# Minibinder variants against a bacterial phosphotyrosine phosphatase domain

The site on this bacterial phosphotyrosine protein phosphatase I domain-containing protein posed a mixed chemical problem. Charged side chains lay beside aromatic and aliphatic ones, so a binder had to cover nonpolar surface without stranding charges away from water.

Target sequence: MNHLLFVCSQNRLRSPTAEHVFSAYRSVECMSAGTNNDAEVALSGELVEWADIIFVMEKAHRNKLSSKFKRHLAGKRVICLDIPDDYEYMQEELVQLLKTRVSRHVPDLAAGGLAVHPADMR

Starting 79-residue minibinder: SRAELFEAKFNAFFLFALAAGGKISEKEKEENFKNLLNFLKKKGLEEYIKELEEYFKKGDYRKMLKLYKKIYFRKFLKQ

Predicted starting complex, target first:
Amino acid sequence: MNHLLFVCSQNRLRSPTAEHVFSAYRSVECMSAGTNNDAEVALSGELVEWADIIFVMEKAHRNKLSSKFKRHLAGKRVICLDIPDDYEYMQEELVQLLKTRVSRHVPDLAAGGLAVHPADMR
Amino acid sequence: SRAELFEAKFNAFFLFALAAGGKISEKEKEENFKNLLNFLKKKGLEEYIKELEEYFKKGDYRKMLKLYKKIYFRKFLKQ
Repeated sequence: MNHLLFVCSQNRLRSPTAEHVFSAYRSVECMSAGTNNDAEVALSGELVEWADIIFVMEKAHRNKLSSKFKRHLAGKRVICLDIPDDYEYMQEELVQLLKTRVSRHVPDLAAGGLAVHPADMR
Repeated sequence: SRAELFEAKFNAFFLFALAAGGKISEKEKEENFKNLLNFLKKKGLEEYIKELEEYFKKGDYRKMLKLYKKIYFRKFLKQ
């Protein structure tokens, strides 16, 4: 099971959009956080340790991640999506951009299907 | 268990869809929320139910999601 962590500055627009989009897939677990102290969910060592793959939106986010959480990053893939702060939460263009760029790094993302109600899993 | 993790994940997805303003009927909202509360009761997490009910009543789905994500990470993912 791949644990995906999405990181932007404030955790209000880009990274929560990514978390929502990819939370629909059973094959991954997703969380999101922001690099700024005033982010909605501030990035933490716990989240970094939990992640298998960390997707940052910009190089500045990768730099902050590396400087603050170096010890937690051993063996983890950190991928910069190069998505600028130009989008609203769940904007369709942002959703499509995320699907395109994230799926390159998570093969078989759709293979496990979508989230289902547990009653249907009896 | 795996089944419990899938149920916890479905509840998270449901709240994401509510917060995003998805096309969810009022009946479906009520059913899924009831199922979420029953899940929390089964897991001994009743302390969060009153706050979730208040947010649901007000339609404050972002606050519901934020609270549930904290529960989800700490109780089901961090293990």

All structures and binding outcomes were computed, and none was tested experimentally. Each trial made substitutions in the binder and was compared with the parent sequence, the best design up to that point.

## Trial 1: Phe13→His, Phe16→Arg and Leu65→Val

Adding Phe13→His, Phe16→Arg and Leu65→Val was predicted to make binding much tighter, and all three were carried forward. Phe16 had rested against the target's Glu19 and His20. In a shifted pose, Arg16 formed a salt bridge with Glu19 and a hydrogen bond to target Ser32, plausibly suiting this acidic patch better. Position 13 left target Ala24 for His20 and Tyr89, while Val65 reached target Glu40. The three contributions could not be separated here.

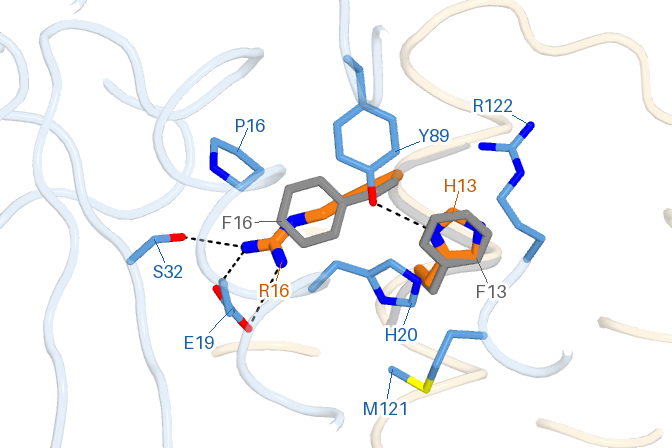
Phe16→Arg and Phe13→His near target Glu19, His20, Ser32 and Tyr89, with the old binder laid onto the new pose, old side chains gray, new ones orange and target residues blue. In every panel, a dashed line is a polar contact in that particular model; the text counts only contacts that most of the models share.

## Trial 2: Arg2→Met and Val65→Ala

The predicted consequence of Arg2→Met and Val65→Ala was greatly weakened binding. Met2 removed a close approach of like charges with target Arg26, but made no lasting contact itself. Ala65 no longer reached target Glu40, and binder Arg16 lost its salt bridge to target Glu19.

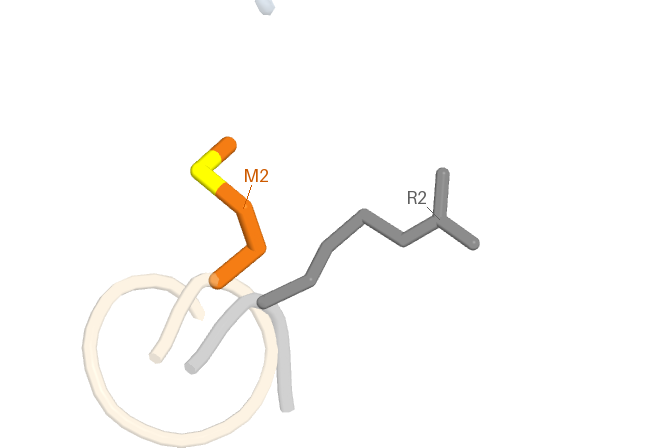
Arg2→Met, with the old binder laid onto the new pose and no target residue near enough to draw.

## Trial 3: Phe6→Glu

After Phe6→Glu, the binder was expected to bind more tightly, and this became the parent sequence. The ring had lain against target Val116, whereas the glutamate lay against neighbouring Ala115. That small change did not explain the gain.

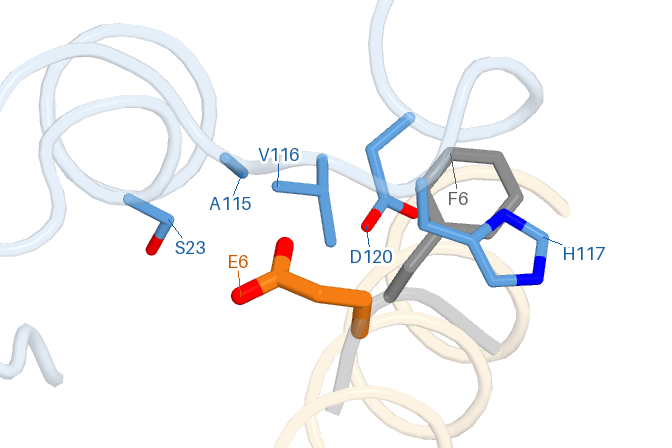
Phe6→Glu beside target Ala115, Val116 and His117.

## Trial 4: Glu7→Leu and Gly22→Lys

As a result of Glu7→Leu and Gly22→Lys, predicted affinity increased, and both were kept. Neither residue at position 7 engaged the target. Lys22, unlike the loop glycine it replaced, leaned on target Tyr89 and hydrogen-bonded to its backbone. Binder Arg16 also extended its network to target Asn11 and Glu40, so part of the benefit may have been indirect.

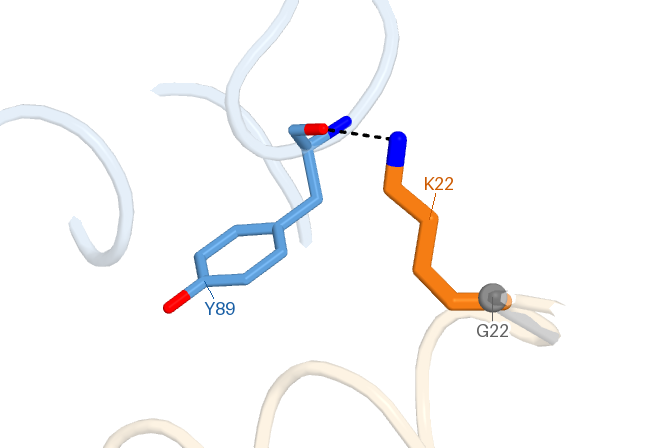
Gly22→Lys beside target Tyr89.

## Trial 5: Phe73→Asp

Introducing Phe73→Asp was predicted to make binding much weaker. The phenyl ring had nestled among target Met31, Glu46, Leu47 and Trp50. Aspartate only grazed Met31 and Val41, and the pose shifted. A short carboxylate probably could neither fill this largely hydrophobic patch nor repay the cost of shedding water.

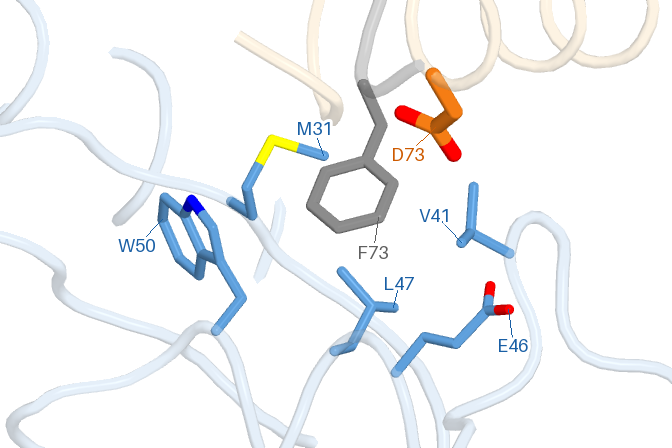
Phe73→Asp with target Met31, Val41, Glu46, Leu47 and Trp50.

## Trial 6: Arg62→Leu and Arg74→Trp

The computed consequence of Arg62→Leu and Arg74→Trp was a large loss of binding strength. Leu62 still touched target Arg12 and Glu40 but could not keep the salt bridge to Glu40. Trp74 made fuller contact with target Glu46 than arginine had, apparently without compensating.

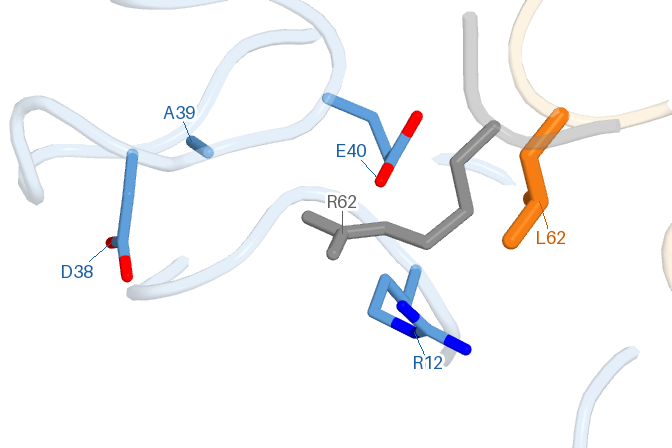
Arg62→Leu near target Arg12 and Glu40.

## Trial 7: Leu7→Glu, Phe10→Pro and Ala12→Leu

After Leu7→Glu, Phe10→Pro and Ala12→Leu, the binder was expected to bind far more loosely. None of these positions had held a persistent contact, and afterwards Leu12 merely brushed target Glu19, so direct contacts explained little. Proline, which lacks a backbone amide hydrogen, may have disturbed the binder's first helix.

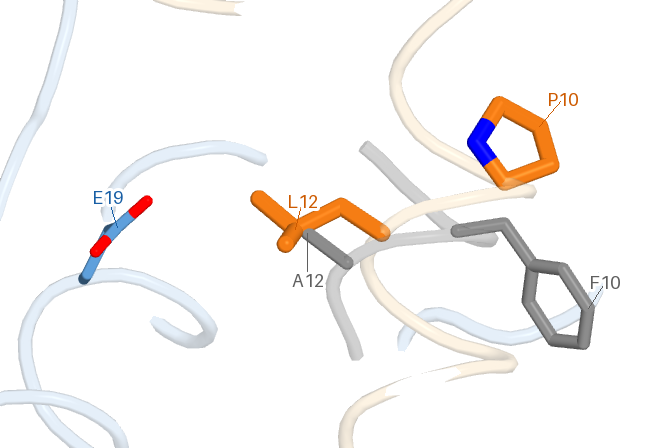
Phe10→Pro and Ala12→Leu with target Glu19.

## Trial 8: Arg16→Phe

As a result of Arg16→Phe, modelled affinity fell sharply. Arginine had bridged target Glu19 and Glu40 and hydrogen-bonded to Asn11 and Ser32. Phenylalanine simply lay against target Glu19, His20 and Ser23 in a shifted pose. This reversion isolated position 16, suggesting that its charged, hydrogen-bonding group anchored the binder.

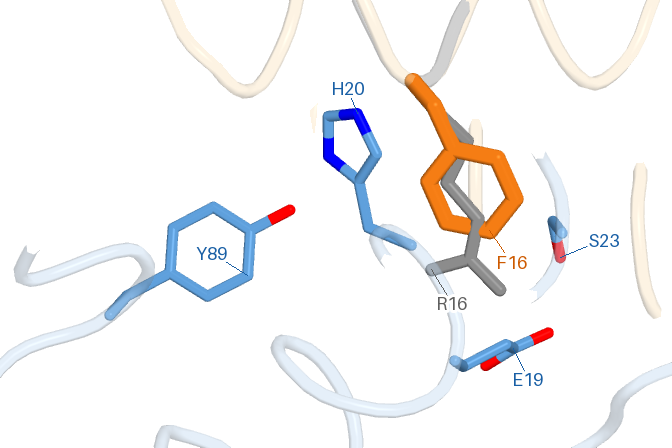
Arg16→Phe near target Glu19, His20, Ser23 and Tyr89, with the old binder laid onto the new pose.

## Trial 9: Glu6→Trp and Phe73→Arg

Adding Glu6→Trp and Phe73→Arg was predicted to weaken binding greatly. The pose shifted, and position 6 traded target Ala115 and His117 for His20, Ser23, Ala24 and Val116. Of the phenylalanine's target partners, Arg73 retained only Met31, again suggesting that a charge suited that patch poorly.

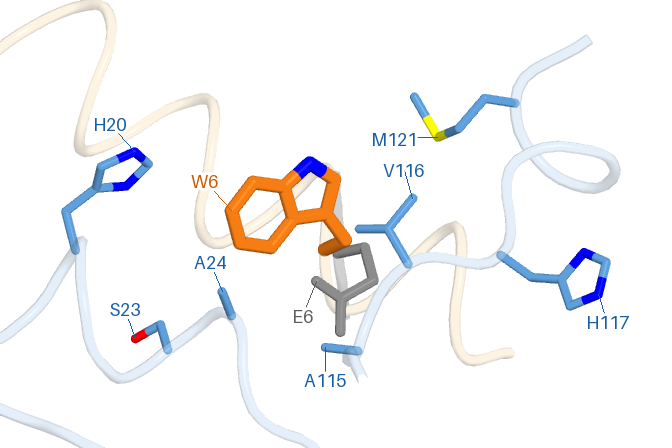
Glu6→Trp with target His20, Ser23, Ala24 and Val116.

## Trial 10: Arg62→Tyr, Val65→His and Phe73→Asn

The expected consequence of Arg62→Tyr, Val65→His and Phe73→Asn was much weaker binding. The binder adopted a different pose, with the new residues hydrogen-bonding to target Ser23, Glu19 and Tyr89, respectively. These bonds apparently could not replace the former grip on target Glu40 and the Trp50 patch.

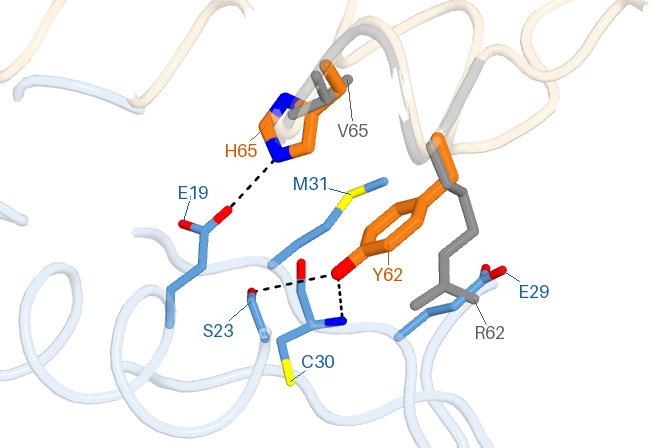
Arg62→Tyr and Val65→His near target Glu19, Ser23, Glu29 and Cys30, with the old binder laid onto the new pose.

## Trial 11: Lys9→Ser, Arg16→Glu and Lys78→Tyr

After Lys9→Ser, Arg16→Glu and Lys78→Tyr, predicted binding was far looser. The binder docked differently, with Glu16 near the like charge of target Glu19. Ser9 lost the lysine's hold on target Ser23, and Tyr78 exchanged a salt bridge with target Glu46 for a hydrogen bond to Glu49. Removing positive charges probably worked against this acidic surface.

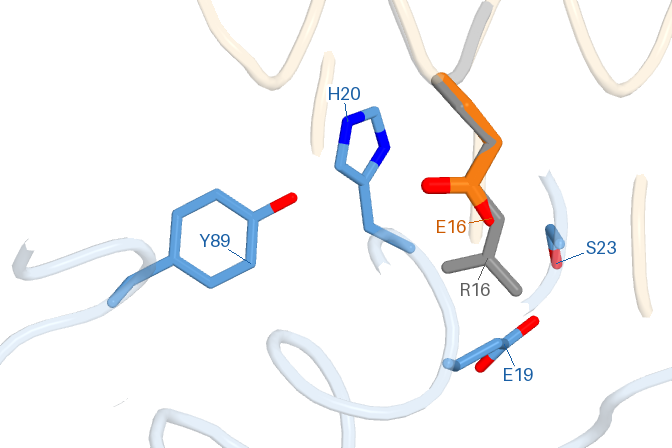
Arg16→Glu near target Glu19 and His20, with the old binder laid onto the new pose.

## Trial 12: Arg62→Glu

As a result of Arg62→Glu, computed affinity dropped steeply. Arginine had paired with target Glu40 despite the nearby target Arg12. Glutamate reversed the arrangement, pairing with Arg12 while crowding Glu40. The two salt bridges were evidently not interchangeable, perhaps because Glu40 also served other binder residues.

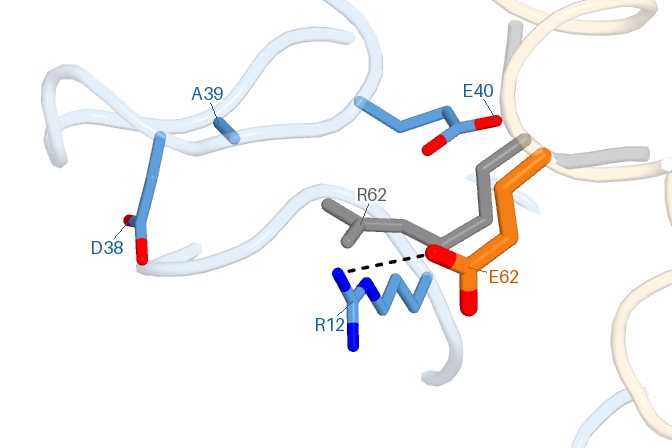
Arg62→Glu with target Arg12, Asp38, Ala39 and Glu40.

## Trial 13: Ala17→Ser, Lys69→Arg and Leu77→Pro

Introducing Ala17→Ser, Lys69→Arg and Leu77→Pro was expected to make binding much weaker. The pose shifted and position 17 loosened its contact with target Tyr89, although Arg69 preserved the salt bridge to target Glu19. Pro77 lost the leucine's packing against target Glu29, Met31 and Trp50, and may have frayed the binder's fourth helix.

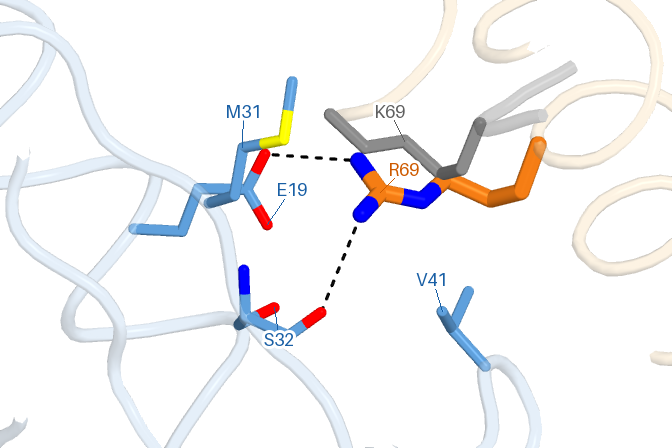
Lys69→Arg with target Glu19, Met31, Ser32 and Val41.

## Trial 14: Lys66→Met and Leu77→Val

The modelled consequence of Lys66→Met and Leu77→Val was weakened binding. Met66 touched target Glu40 but gave up the lysine's hydrogen bonds to the Ala39 and Glu40 backbone. Val77 lost target Glu29 yet still covered Met31 and Trp50, which may have limited the damage.

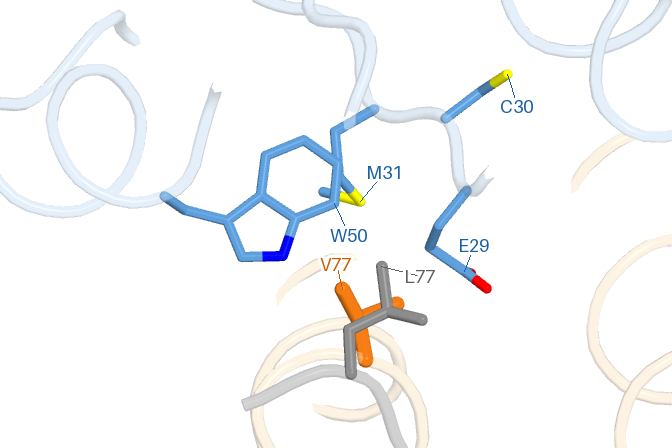
Leu77→Val with target Glu29, Met31 and Trp50.

## Trial 15: Ala20→Ile and Lys69→His

After Ala20→Ile and Lys69→His, the binder was predicted to bind much more loosely. Ile20 stayed against target Tyr89. Histidine, shorter than lysine and mostly neutral, lost target Met31 and replaced the Glu19 salt bridge with a hydrogen bond. That was a plausible cause, though the bulkier isoleucine could not be excluded.

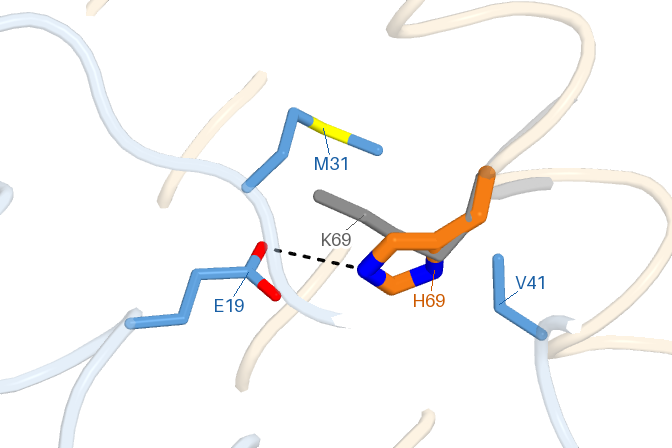
Lys69→His with target Glu19, Met31 and Val41.

## Trial 16: Glu6→Trp

With Glu6→Trp alone, predicted affinity roughly held, and the parent sequence was retained. Glutamate had touched target Ala115 and hydrogen-bonded to His117. The indole spread across target His20, Ala24 and Ala115 through Pro118, but binder Arg16 lost target Asn11 and Glu40, possibly cancelling any gain. This pointed to Phe73→Arg as the main liability in trial 9.

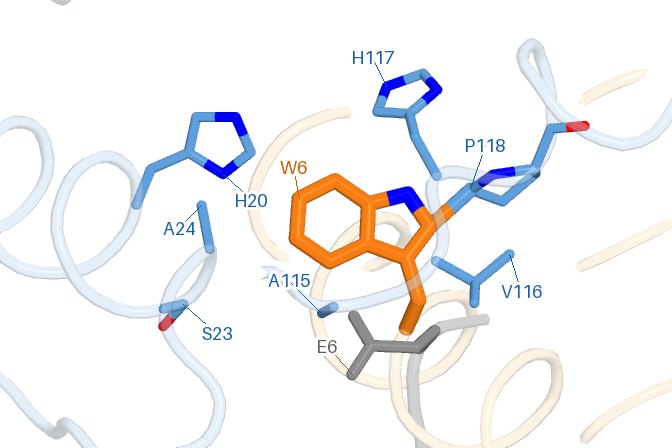
Glu6→Trp with target His20, Ala24 and Ala115 through Pro118.

## The best design

The trial 4 variant ranked highest, with predicted binding far stronger than at the start. It carried Phe6→Glu, Glu7→Leu, Phe13→His, Phe16→Arg, Gly22→Lys and Leu65→Val.

Final sequence: SRAELELAKFNAHFLRALAAGKKISEKEKEENFKNLLNFLKKKGLEEYIKELEEYFKKGDYRKMVKLYKKIYFRKFLKQ

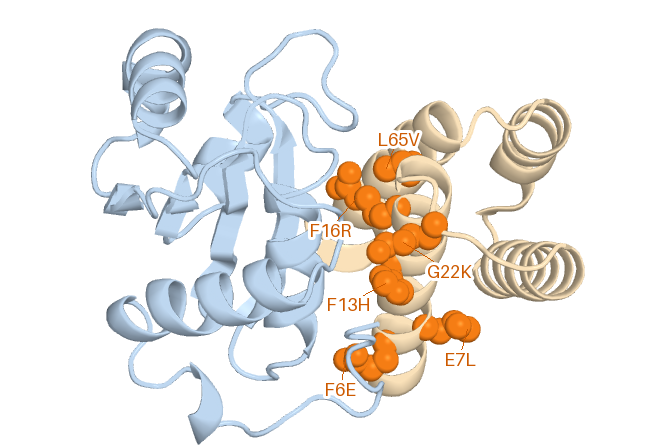
The final complex, with the target pale blue, the binder pale orange and side chains that differ from the start as orange spheres.

## What this target wants from a binder

The predictions favored arginine at binder position 16 to join target Glu19, Glu40, Asn11 and Ser32, another arginine at 62 facing Glu40, and phenylalanine at 73 against target Met31, Leu47 and Trp50. Single substitutions supported each of these.

Less directly, combined substitutions favored binder Leu77 on the same hydrophobic patch, Lys69 opposite target Glu19, Val65 and Lys66 beside target Glu40, and His13 and Lys22 around target Tyr89. Binder position 6 accepted either glutamate or tryptophan.

The predictions disfavored removing or reversing the positive charges that faced the target's glutamates, placing polar or charged residues at 73 and, more tentatively, putting proline in the binder's helices.